The site on this reverse transcriptase-like protein posed a mixed chemical problem. A binder had to cover nonpolar side chains spread over helices and a strand while accommodating the charges and exposed backbone groups among them. Every structure and binding outcome described here was computed rather than measured.

Target sequence: MEKHMTLFVDGAARGNPGPAGVAAVLVDDDGREAFIAKEYIGEATNNAAEYRALMLGLCLATGVARELSVRSDSELVVRQVKGEYKVKNVQLKEYVARVMALLGQFGKVQISSIPREENARADELANSAIDEFQAGERDEAPGAPGRAQERLFDV

Starting minibinder, 90 residues: MFKEDIKRIKELLERLKKSPIYKEAREEFEEIERYLEVLEKLYEKYPDGKYFGGDDFEYDIFNIMLRQILRKLEAIIKYYKEKYGEEEEQ

The predicted pose of the binder on its target:
């Protein structure tokens, strides 16, 4: 387990709501992309996708880092998580609560917003998750491996 | 459940490490092993994914991480079959 890592997250939605993808990139202090994760999450609003990306990244980081610097290009989400903006939406309140619980698992956490152009890698991964799903012709149930991936064990 | 998936992945990795592709893709194998270690830690913390299985949120970090590992394995196996597998009947 590393002492410190930097987490980049992005949620992409094609429409608000629309087909959505999430991504997380964990970067070590040497600048290496140590871990990445991406997923198609079905239809979501822009803000829901951003929160779900943050939850994905925080879950991933609890296995690898004790201290975390979190970067998001959503100033709204960052301010809501920091308690600087009031959240009225019931679903977003639930996301904030889940995020706060995850943040509490780290010894030290810093979360800040960054310019969109500085989050290009996470954005690319989130969009690729949507593209990969759409190329597969069908919606997959979240969380289940596809049939093609099961064949990896049979050969 | 997920424990069996982890076991199957470890067995597949051991088989692939015996092939010529291992020396050529050492960094990719090391990467997959790092992801597998994370998945094992998450499984210890949330056995059978119960933490993530809420009714209002069908978000399952176990399956997402498993997919990441399987995608990386699929890429390695696809490359192996293209380079070595199609020539095995000589």
């Amino acid at each position: 387990m590393e002492k410190h890592m930097t987490l980049f997250v992005d949620g992409a939605a094609r429409g608000n709501p629309g087909p959505a993808g999430v991504a997380a990139v964990l970067v070590d202090d040497d600048g290496r992309e140590a871990f990445i994760a991406k997923e198609y999450i079905g239809e979501a609003t822009n803000n829901a996708a951003e929160y779900r990306a943050l939850m994905l990244g925080l879950c991933l980081a609890t296995g690898v880092a004790r201290e975390l610097s979190v970067r998001s290009d959503s100033e709204l989400v960052v301010r809501q998580v920091k308690g600087e903006y009031k959240v009225k939406n019931v679903q977003l309140k639930e996301y904030v609560a889940r995020v706060m619980a995850l943040l509490g698992q780290f010894g030290k956490v810093q979360i800040s917003s960054i310019p969109r152009e500085e989050n290009a890698r996470a954005d690319e991964l989130a969009n690729s998750a949507i593209d990969e799903f759409q190329a597969g012709e069908r919606d997959e149930a979240p969380g289940a491996p596809g049939r093609a991936q099961e064949r990896l064990f049979d050969v | 459940m997920f424990k069996e998936d982890i076991k199957r992945i470890k067995e597949l990795l051991e088989r692939l490490k015996k092939s010529p592709i291992y020396k050529e893709a050492r960094e990719e194998f090391e990467e997959i092993e790092r992801y597998l270690e994370v998945l094992e830690k998450l499984y210890e913390k949330y056995p059978d994914g119960k933490y993530f299985g809420g009714d209002d949120f069908e978000y399952d970090i176990f399956n997402i991480m498993l997919r990441q590992i399987l995608r990386k394995l699929e890429a390695i196996i696809k490359y192996y079959k293209e380079k070595y597998g199609e020539e095995e009947e000589q």

In the starting model, the binder's first helix rested on target L152 and F153, and its second covered target F35, G63 and V64. Its third ran from target L56 and C59, past the acidic E39, to L152. Each trial altered the parent sequence, meaning the best design up to that point, and all substitutions were in the binder.

## Trial 1

R8Y, I9W, R34Y and E74Y went in together, and predicted binding moved sharply downward. In the parent sequence, R8 had formed a salt bridge with target E150, while I9, R34 and E74 lay against target F153, F35 and L152, respectively. The variant could not be placed reliably on the target. Crowding by the large rings and the loss of charged groups were both plausible causes.

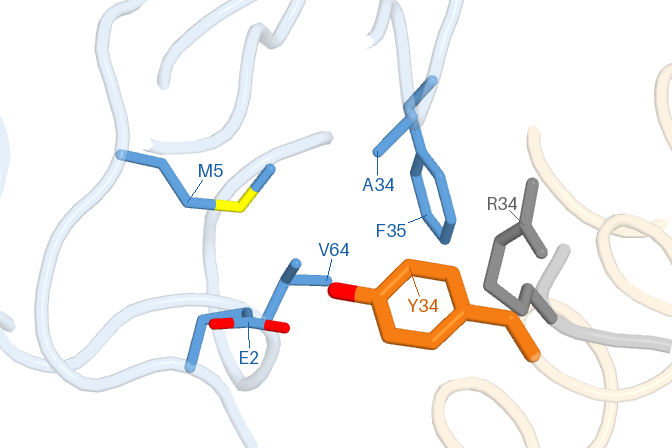
R34Y is shown near target A34, F35 and V64, with the old side chain gray, the new one orange and target residues blue. Each close-up shows one of several predicted models, with close polar atoms joined by dashes; the text goes by what most predictions agree on, which may be fewer bonds.

## Trial 2

I61V and R67K in the binder strengthened predicted binding. The smaller V61 kept contact with target C59 but let go of L56. K67 preserved the salt bridge to target E39 without arginine's hydrogen bonds to the backbone of target A141 and A144, suggesting that those bonds were dispensable. Binder Q68 also gained a hydrogen bond to the target I36 backbone. Both substitutions were carried forward.

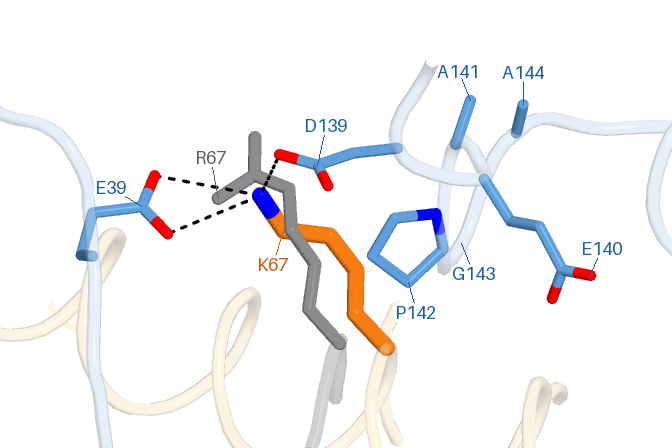
R67K is shown with target E39, A141 and A144.

## Trial 3

The F52I, F57Q, K67G and Y80L changes seemed to hurt predicted binding badly. Binder F52 had touched target L102, F57 had covered target M55 and L56, and K67 had paired with target E39; Y80 had no regular partner. No dependable complex emerged. Glycine removed a charge and may have loosened the third helix, although the lost rings could have mattered as much. The parent sequence stayed.

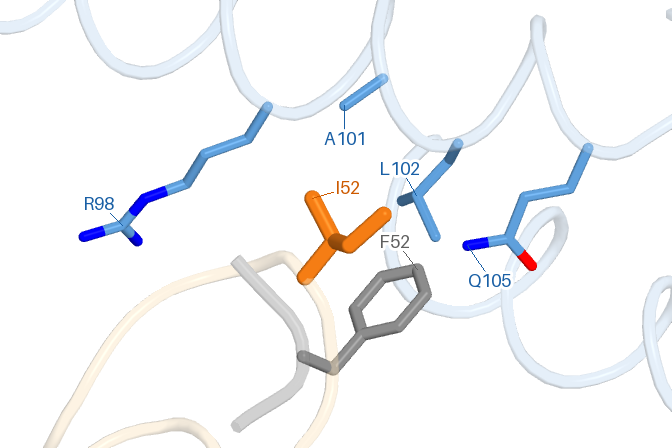
F52I is shown with target R98, L102 and Q105.

## Trial 4

Next came I9V, R34H, L42K and F57M, giving a binder predicted to be about as tight as the parent sequence. In a shifted pose, V9 met target F153, and H34 lost arginine's contact with target F35. K42 hydrogen-bonded to target C59 and T62, which leucine had only grazed. M57 covered target M55 and L56, as phenylalanine had, and added C59. Gains and losses may have cancelled, and nothing was kept.

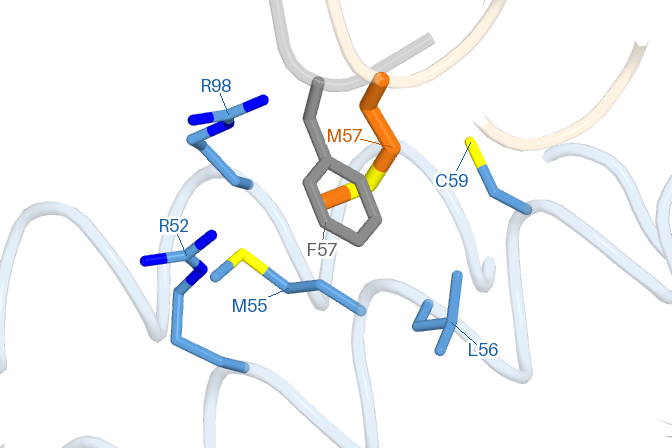
F57M is shown with target M55, L56 and C59.

## Trial 5

V38L, K41R, D48E and M65V left the design a stronger predicted binder. L38 retained target F35 and V64 and also reached G63. R41 hydrogen-bonded to the backbone of that glycine, where lysine had simply rested. Glycine leaves its backbone accessible, so the longer side chains may have fitted this patch better. V65 largely withdrew from target L60, and position 48 still had no consistent contact. All four joined the parent sequence.

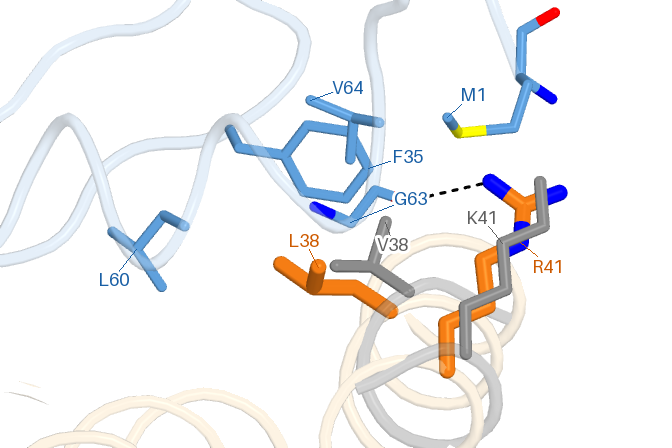
V38L and K41R are shown with target F35, G63 and V64.

## Trial 6

The binder with D5N, N63L, Q68E and L70A was predicted to outbind the parent sequence. L63 settled against target A148 and Q149, where asparagine had found no stable partner, plausibly burying more nonpolar surface. Position 68 traded a hydrogen bond to the target I36 backbone for packing on that residue, position 70 moved from target Q149 to L152, and N5 brushed target Q149.

The pose also shifted, bringing binder Y51 onto target M55 and letting binder Y46 hydrogen-bond to the target C59 backbone. The whole set was kept, though no single member could be credited.

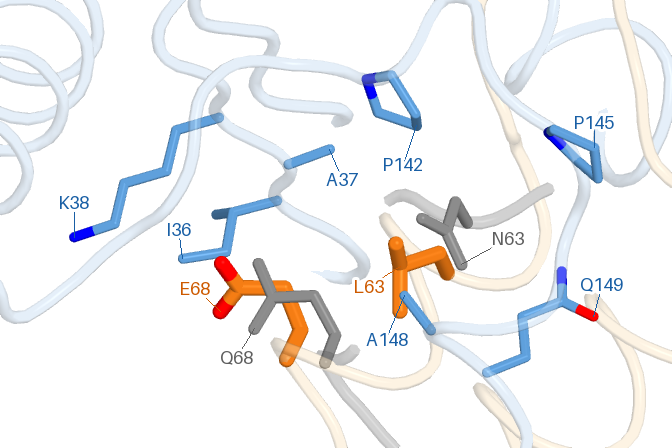
Q68E and N63L are shown with target I36, A148 and Q149.

## Trial 7

With L38M and G53S, the direction of predicted binding was steeply downward. M38 still touched target F35 and V64 but exchanged G63 for L60. S53 lost glycine's faint contacts with target M55, Y95 and R98, and binder Y46 came away from target C59. Glycine permits backbone angles that serine disfavors, so the loop may have been strained, or methionine may have fitted less well. Neither was kept.

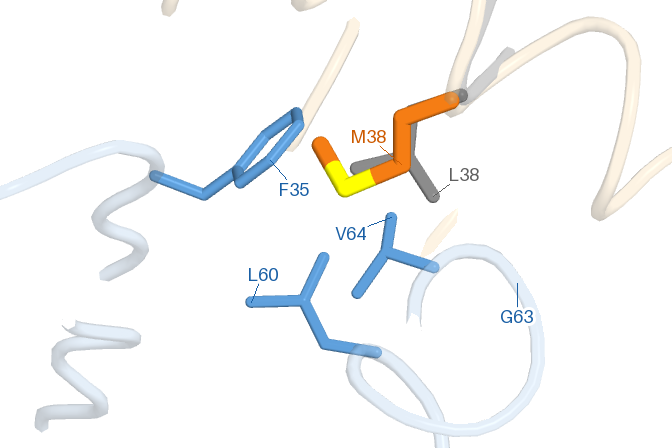
L38M is shown with target F35, L60, G63 and V64.

## Trial 8

R41Y and Y59M in the binder weakened modelled binding. Y41 hydrogen-bonded to target T62 in place of arginine's bond to the target G63 backbone. M59 stayed against target R52 and L56 but, lacking a hydroxyl, lost tyrosine's bond to the R52 backbone. The binder shifted, and its Y46 lost hydrogen bonds to target C59 and T62. The new contacts apparently did not repay these losses, and the parent sequence stood.

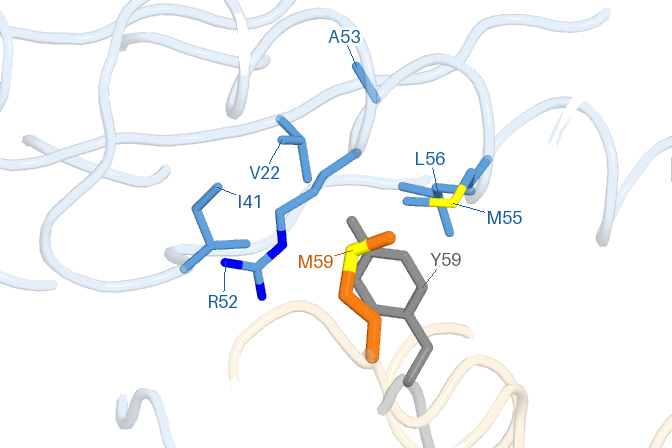
Y59M is shown with target R52 and L56.

## Trial 9

The F2L, Y35H, D55V and F57A changes appeared to do great harm to predicted affinity. L2 remained off the interface, and H35 preserved tyrosine's contacts with target F35 and I36. V55 left target E94, where aspartate had both a backbone hydrogen bond and a charge conflict, for target R98, A101 and L102. A57 only grazed target M55 and C59, whereas phenylalanine had covered R52, M55 and Y95. That missing ring was a likely contributor, and the set was dropped.

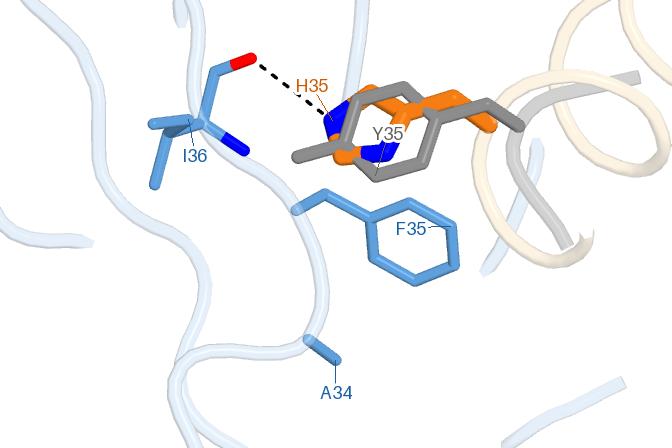
Y35H is shown with target A34, F35 and I36.

## Trial 10

Here R41F and F57W were evaluated, and the result was a far looser predicted binder than the parent sequence. F41 lay on target T62 and G63, but its ring could not replace arginine's hydrogen bond. W57 kept target R52 and M55 while trading Y95 for L56. The binder moved, and its Y46 lost its hydrogen bonds, perhaps because the bulkier rings needed room. Both substitutions were discarded.

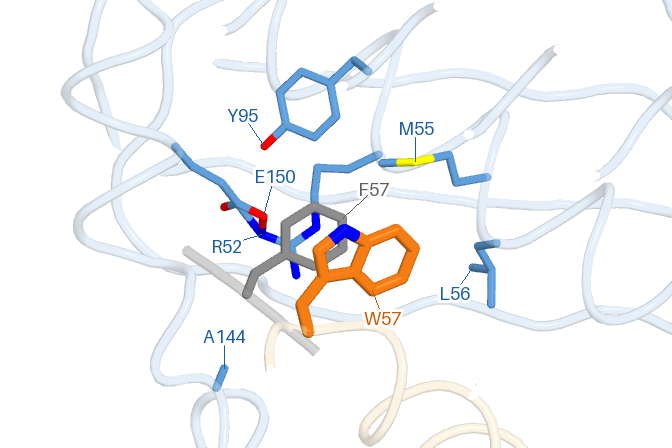
F57W is shown with target R52, M55, L56 and Y95.

## Trial 11

N5Q and F57Q left the design a much weaker binder in the prediction. Position 5 skimmed target Q149 before and after. Q57 made a backbone hydrogen bond with target R52 but gave up phenylalanine's packing against R52, M55 and Y95. A polar amide is a poor cover for such a surface, making F57Q the likelier cause, although it was not tested alone. The parent sequence was retained.

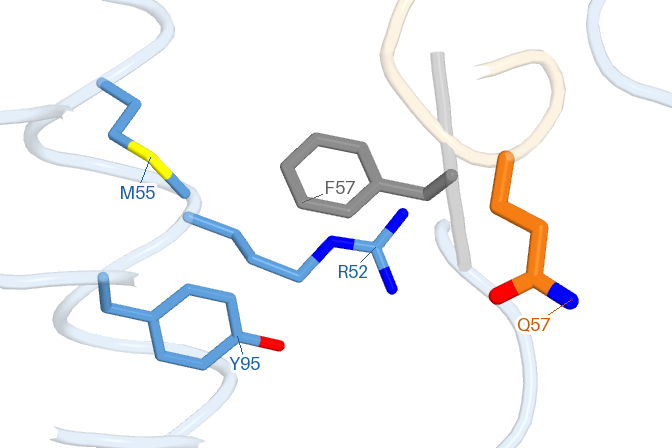
F57Q is shown with target R52, M55 and Y95.

## Trial 12

The binder with I9L and F62W was computed to underperform the parent sequence by a wide margin. L9 touched target F153 just as isoleucine had, and W62 lost only a glancing contact with target Q149. These local changes did not explain the drop, though farther away binder K45 left target T62 and binder Y46 left target C59. Neither substitution was adopted.

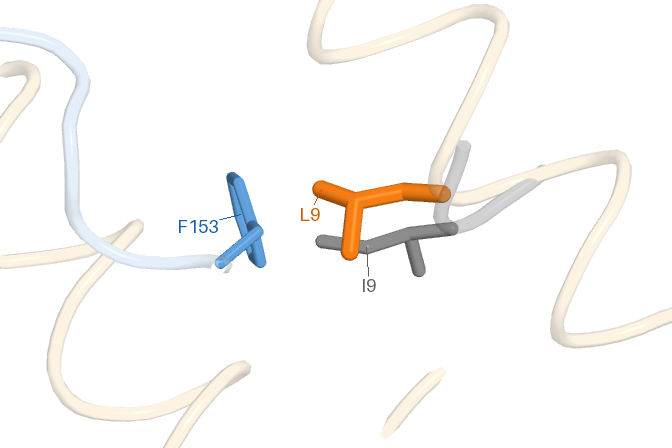
I9L is shown with target F153.

## Trial 13

For K45R, D56N, I64P and R71E, predicted binding went sharply downward. Binder K45 had hydrogen-bonded to target Q105 and D56 to target Y95, while I64 had nestled against target A37, E39 and L56. The variant had no trustworthy pose, so any benefit from reversing the charge of binder R71 near target K38 could not be seen. Proline lacks a backbone NH and may have disrupted the third helix. The set was rejected.

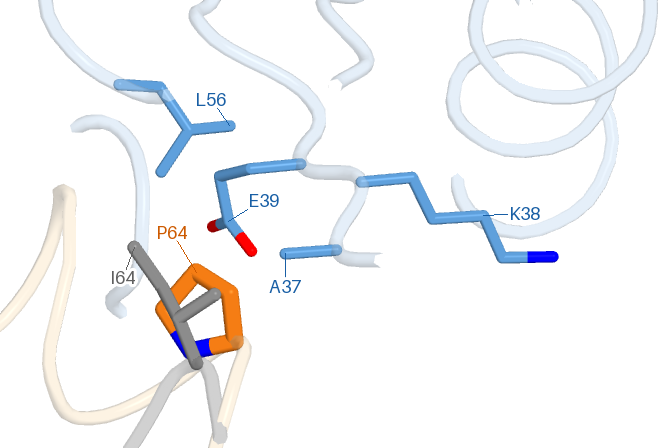
I64P is shown with target A37, E39 and L56.

## Trial 14

Y35I, L42I, Y46F and G53Y in the binder greatly weakened expected binding. Previously, Y35 had engaged target F35 and I36, L42 had touched target L60, Y46 had hydrogen-bonded to target C59 and T62, and G53 had lain near target M55. The new arrangement was too uncertain to read. Removing the Y46 hydroxyl or filling the glycine position with a ring could each have contributed. None was carried forward.

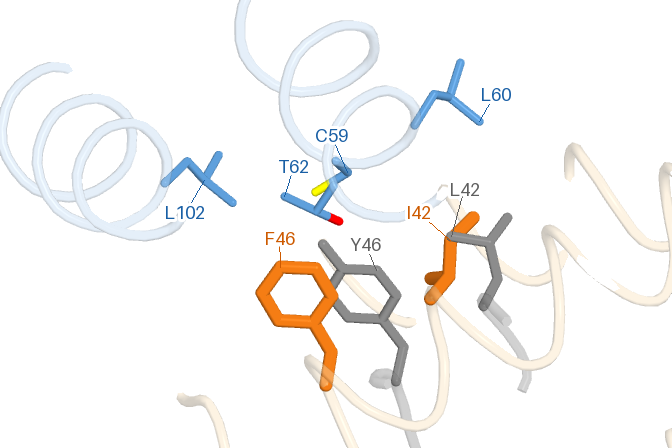
Y46F and L42I are shown with target C59, L60 and T62.

## Trial 15

The Y35F, L38M, L42Y and K50R changes seemed to hurt modelled binding severely. F35 in the binder lost tyrosine's hydrogen bond to the target I36 backbone, and M38 exchanged target G63 for A34. Y42 spread beyond target L60 to F35 and G63, while position 50, formerly unengaged, hydrogen-bonded to target T62 and Q105. The added contacts may have come at the cost of overall fit, since the pose shifted. The parent sequence was unchanged.

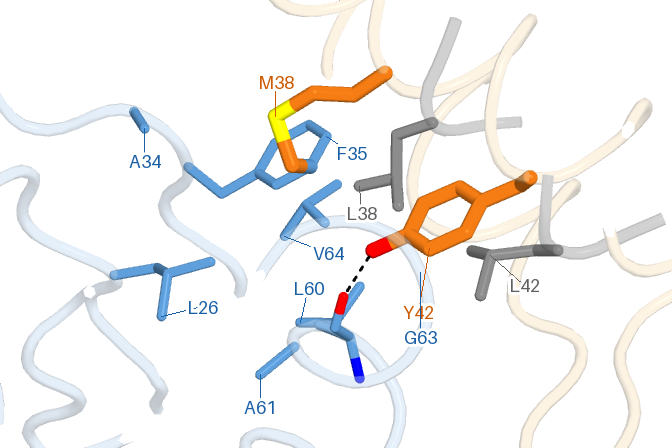
L38M and L42Y are shown with target F35, L60, G63 and V64.

## Trial 16

Under evaluation were N5D, D60L, F62N and L63N, which gave a much looser predicted binder than the parent sequence. D5 brushed target F153 instead of Q149. Binder positions 60, 62 and 63 all disengaged, losing target P142, a light touch on Q149, and packing against A148 and Q149, respectively. This was consistent with a useful role for leucine at 63, without isolating it. The variant was set aside.

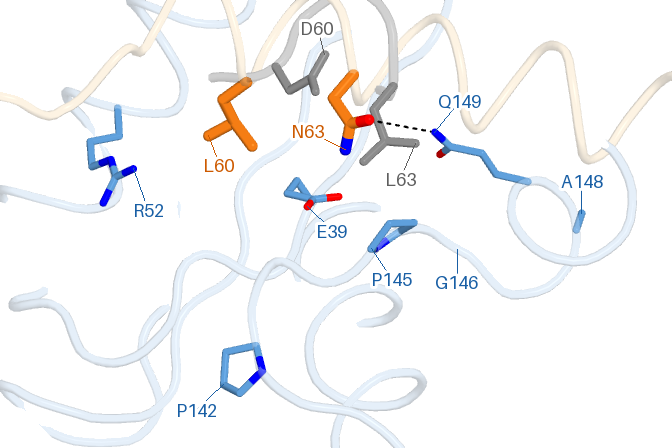
D60L and L63N are shown with target P142, A148 and Q149.

## Trial 17

R34H and L73I left the design a far weaker predicted binder. H34 kept arginine's contact with target F35, and I73 just reached target F153, where leucine had no lasting contact. Neither offered a clear explanation, especially as R34H had been part of the neutral set in trial 4. Binder Y46 lost its bond to target C59, and Y51 left target M55 and C59, hinting at an indirect effect. Neither substitution was kept.

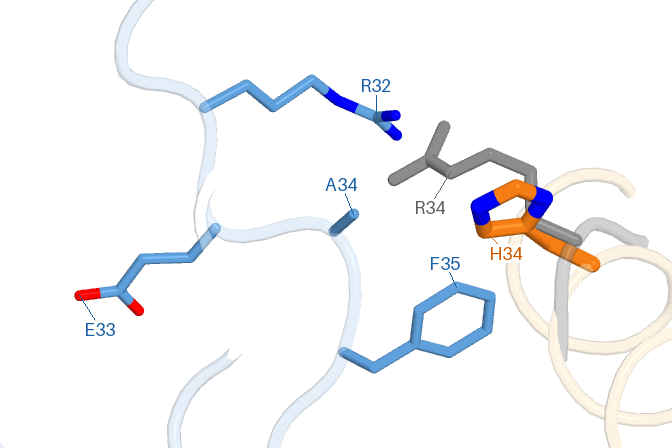
R34H is shown with target E33, A34 and F35.

## The resulting design

The best design came from trial 6 and was predicted to bind far better than the start. It carried D5N, V38L, K41R, D48E, I61V, N63L, M65V, R67K, Q68E and L70A.

Final sequence: MFKENIKRIKELLERLKKSPIYKEAREEFEEIERYLELLERLYEKYPEGKYFGGDDFEYDVFLIVLKEIARKLEAIIKYYKEKYGEEEEQ

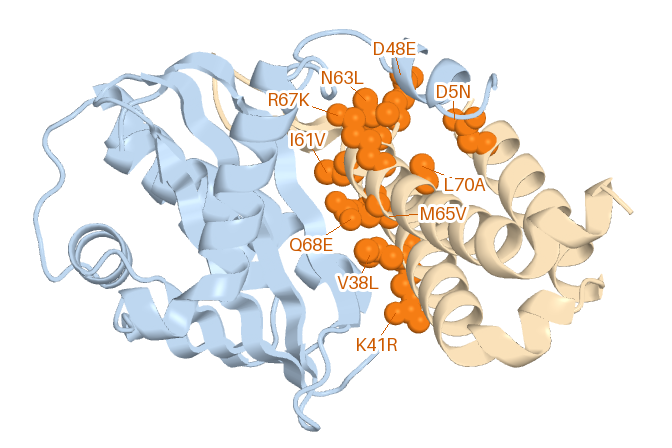
The whole final complex is shown with the target pale blue, the binder pale orange and side chains that differ from the start as orange spheres.

## What the predictions favored

Because substitutions always came in groups, preferences at single positions remained inferences. Around target R52, M55, L56 and C59, the predictions favored aromatic cover from binder Y46, Y51, F57 and Y59, supported by aliphatic V61 and I64. Position 57 appeared to need a sizeable nonpolar side chain: methionine occurred in a neutral set, whereas alanine, glutamine and the larger tryptophan occurred only in much poorer ones.

Around target F35, L60 and G63, the favored binder had leucines at 38 and 42, flanked by side chains able to donate hydrogen bonds to exposed backbone. Binder Y35 reached target I36, R41 reached target G63, and Y46 reached target C59, a bond that repeatedly vanished in poorer variants. Elsewhere, the predictions favored lysine at 67 opposite target E39, and nonpolar I9, L63, L66 and A70 against the target stretch from A148 to F153.

The changes to avoid, on this evidence, were proline or glycine in the third helix, replacement of binder G53, extra aromatic bulk, and removal of the donors that reached the target backbone. The predictions generally favored preserving these contacts over adding new ones at their expense.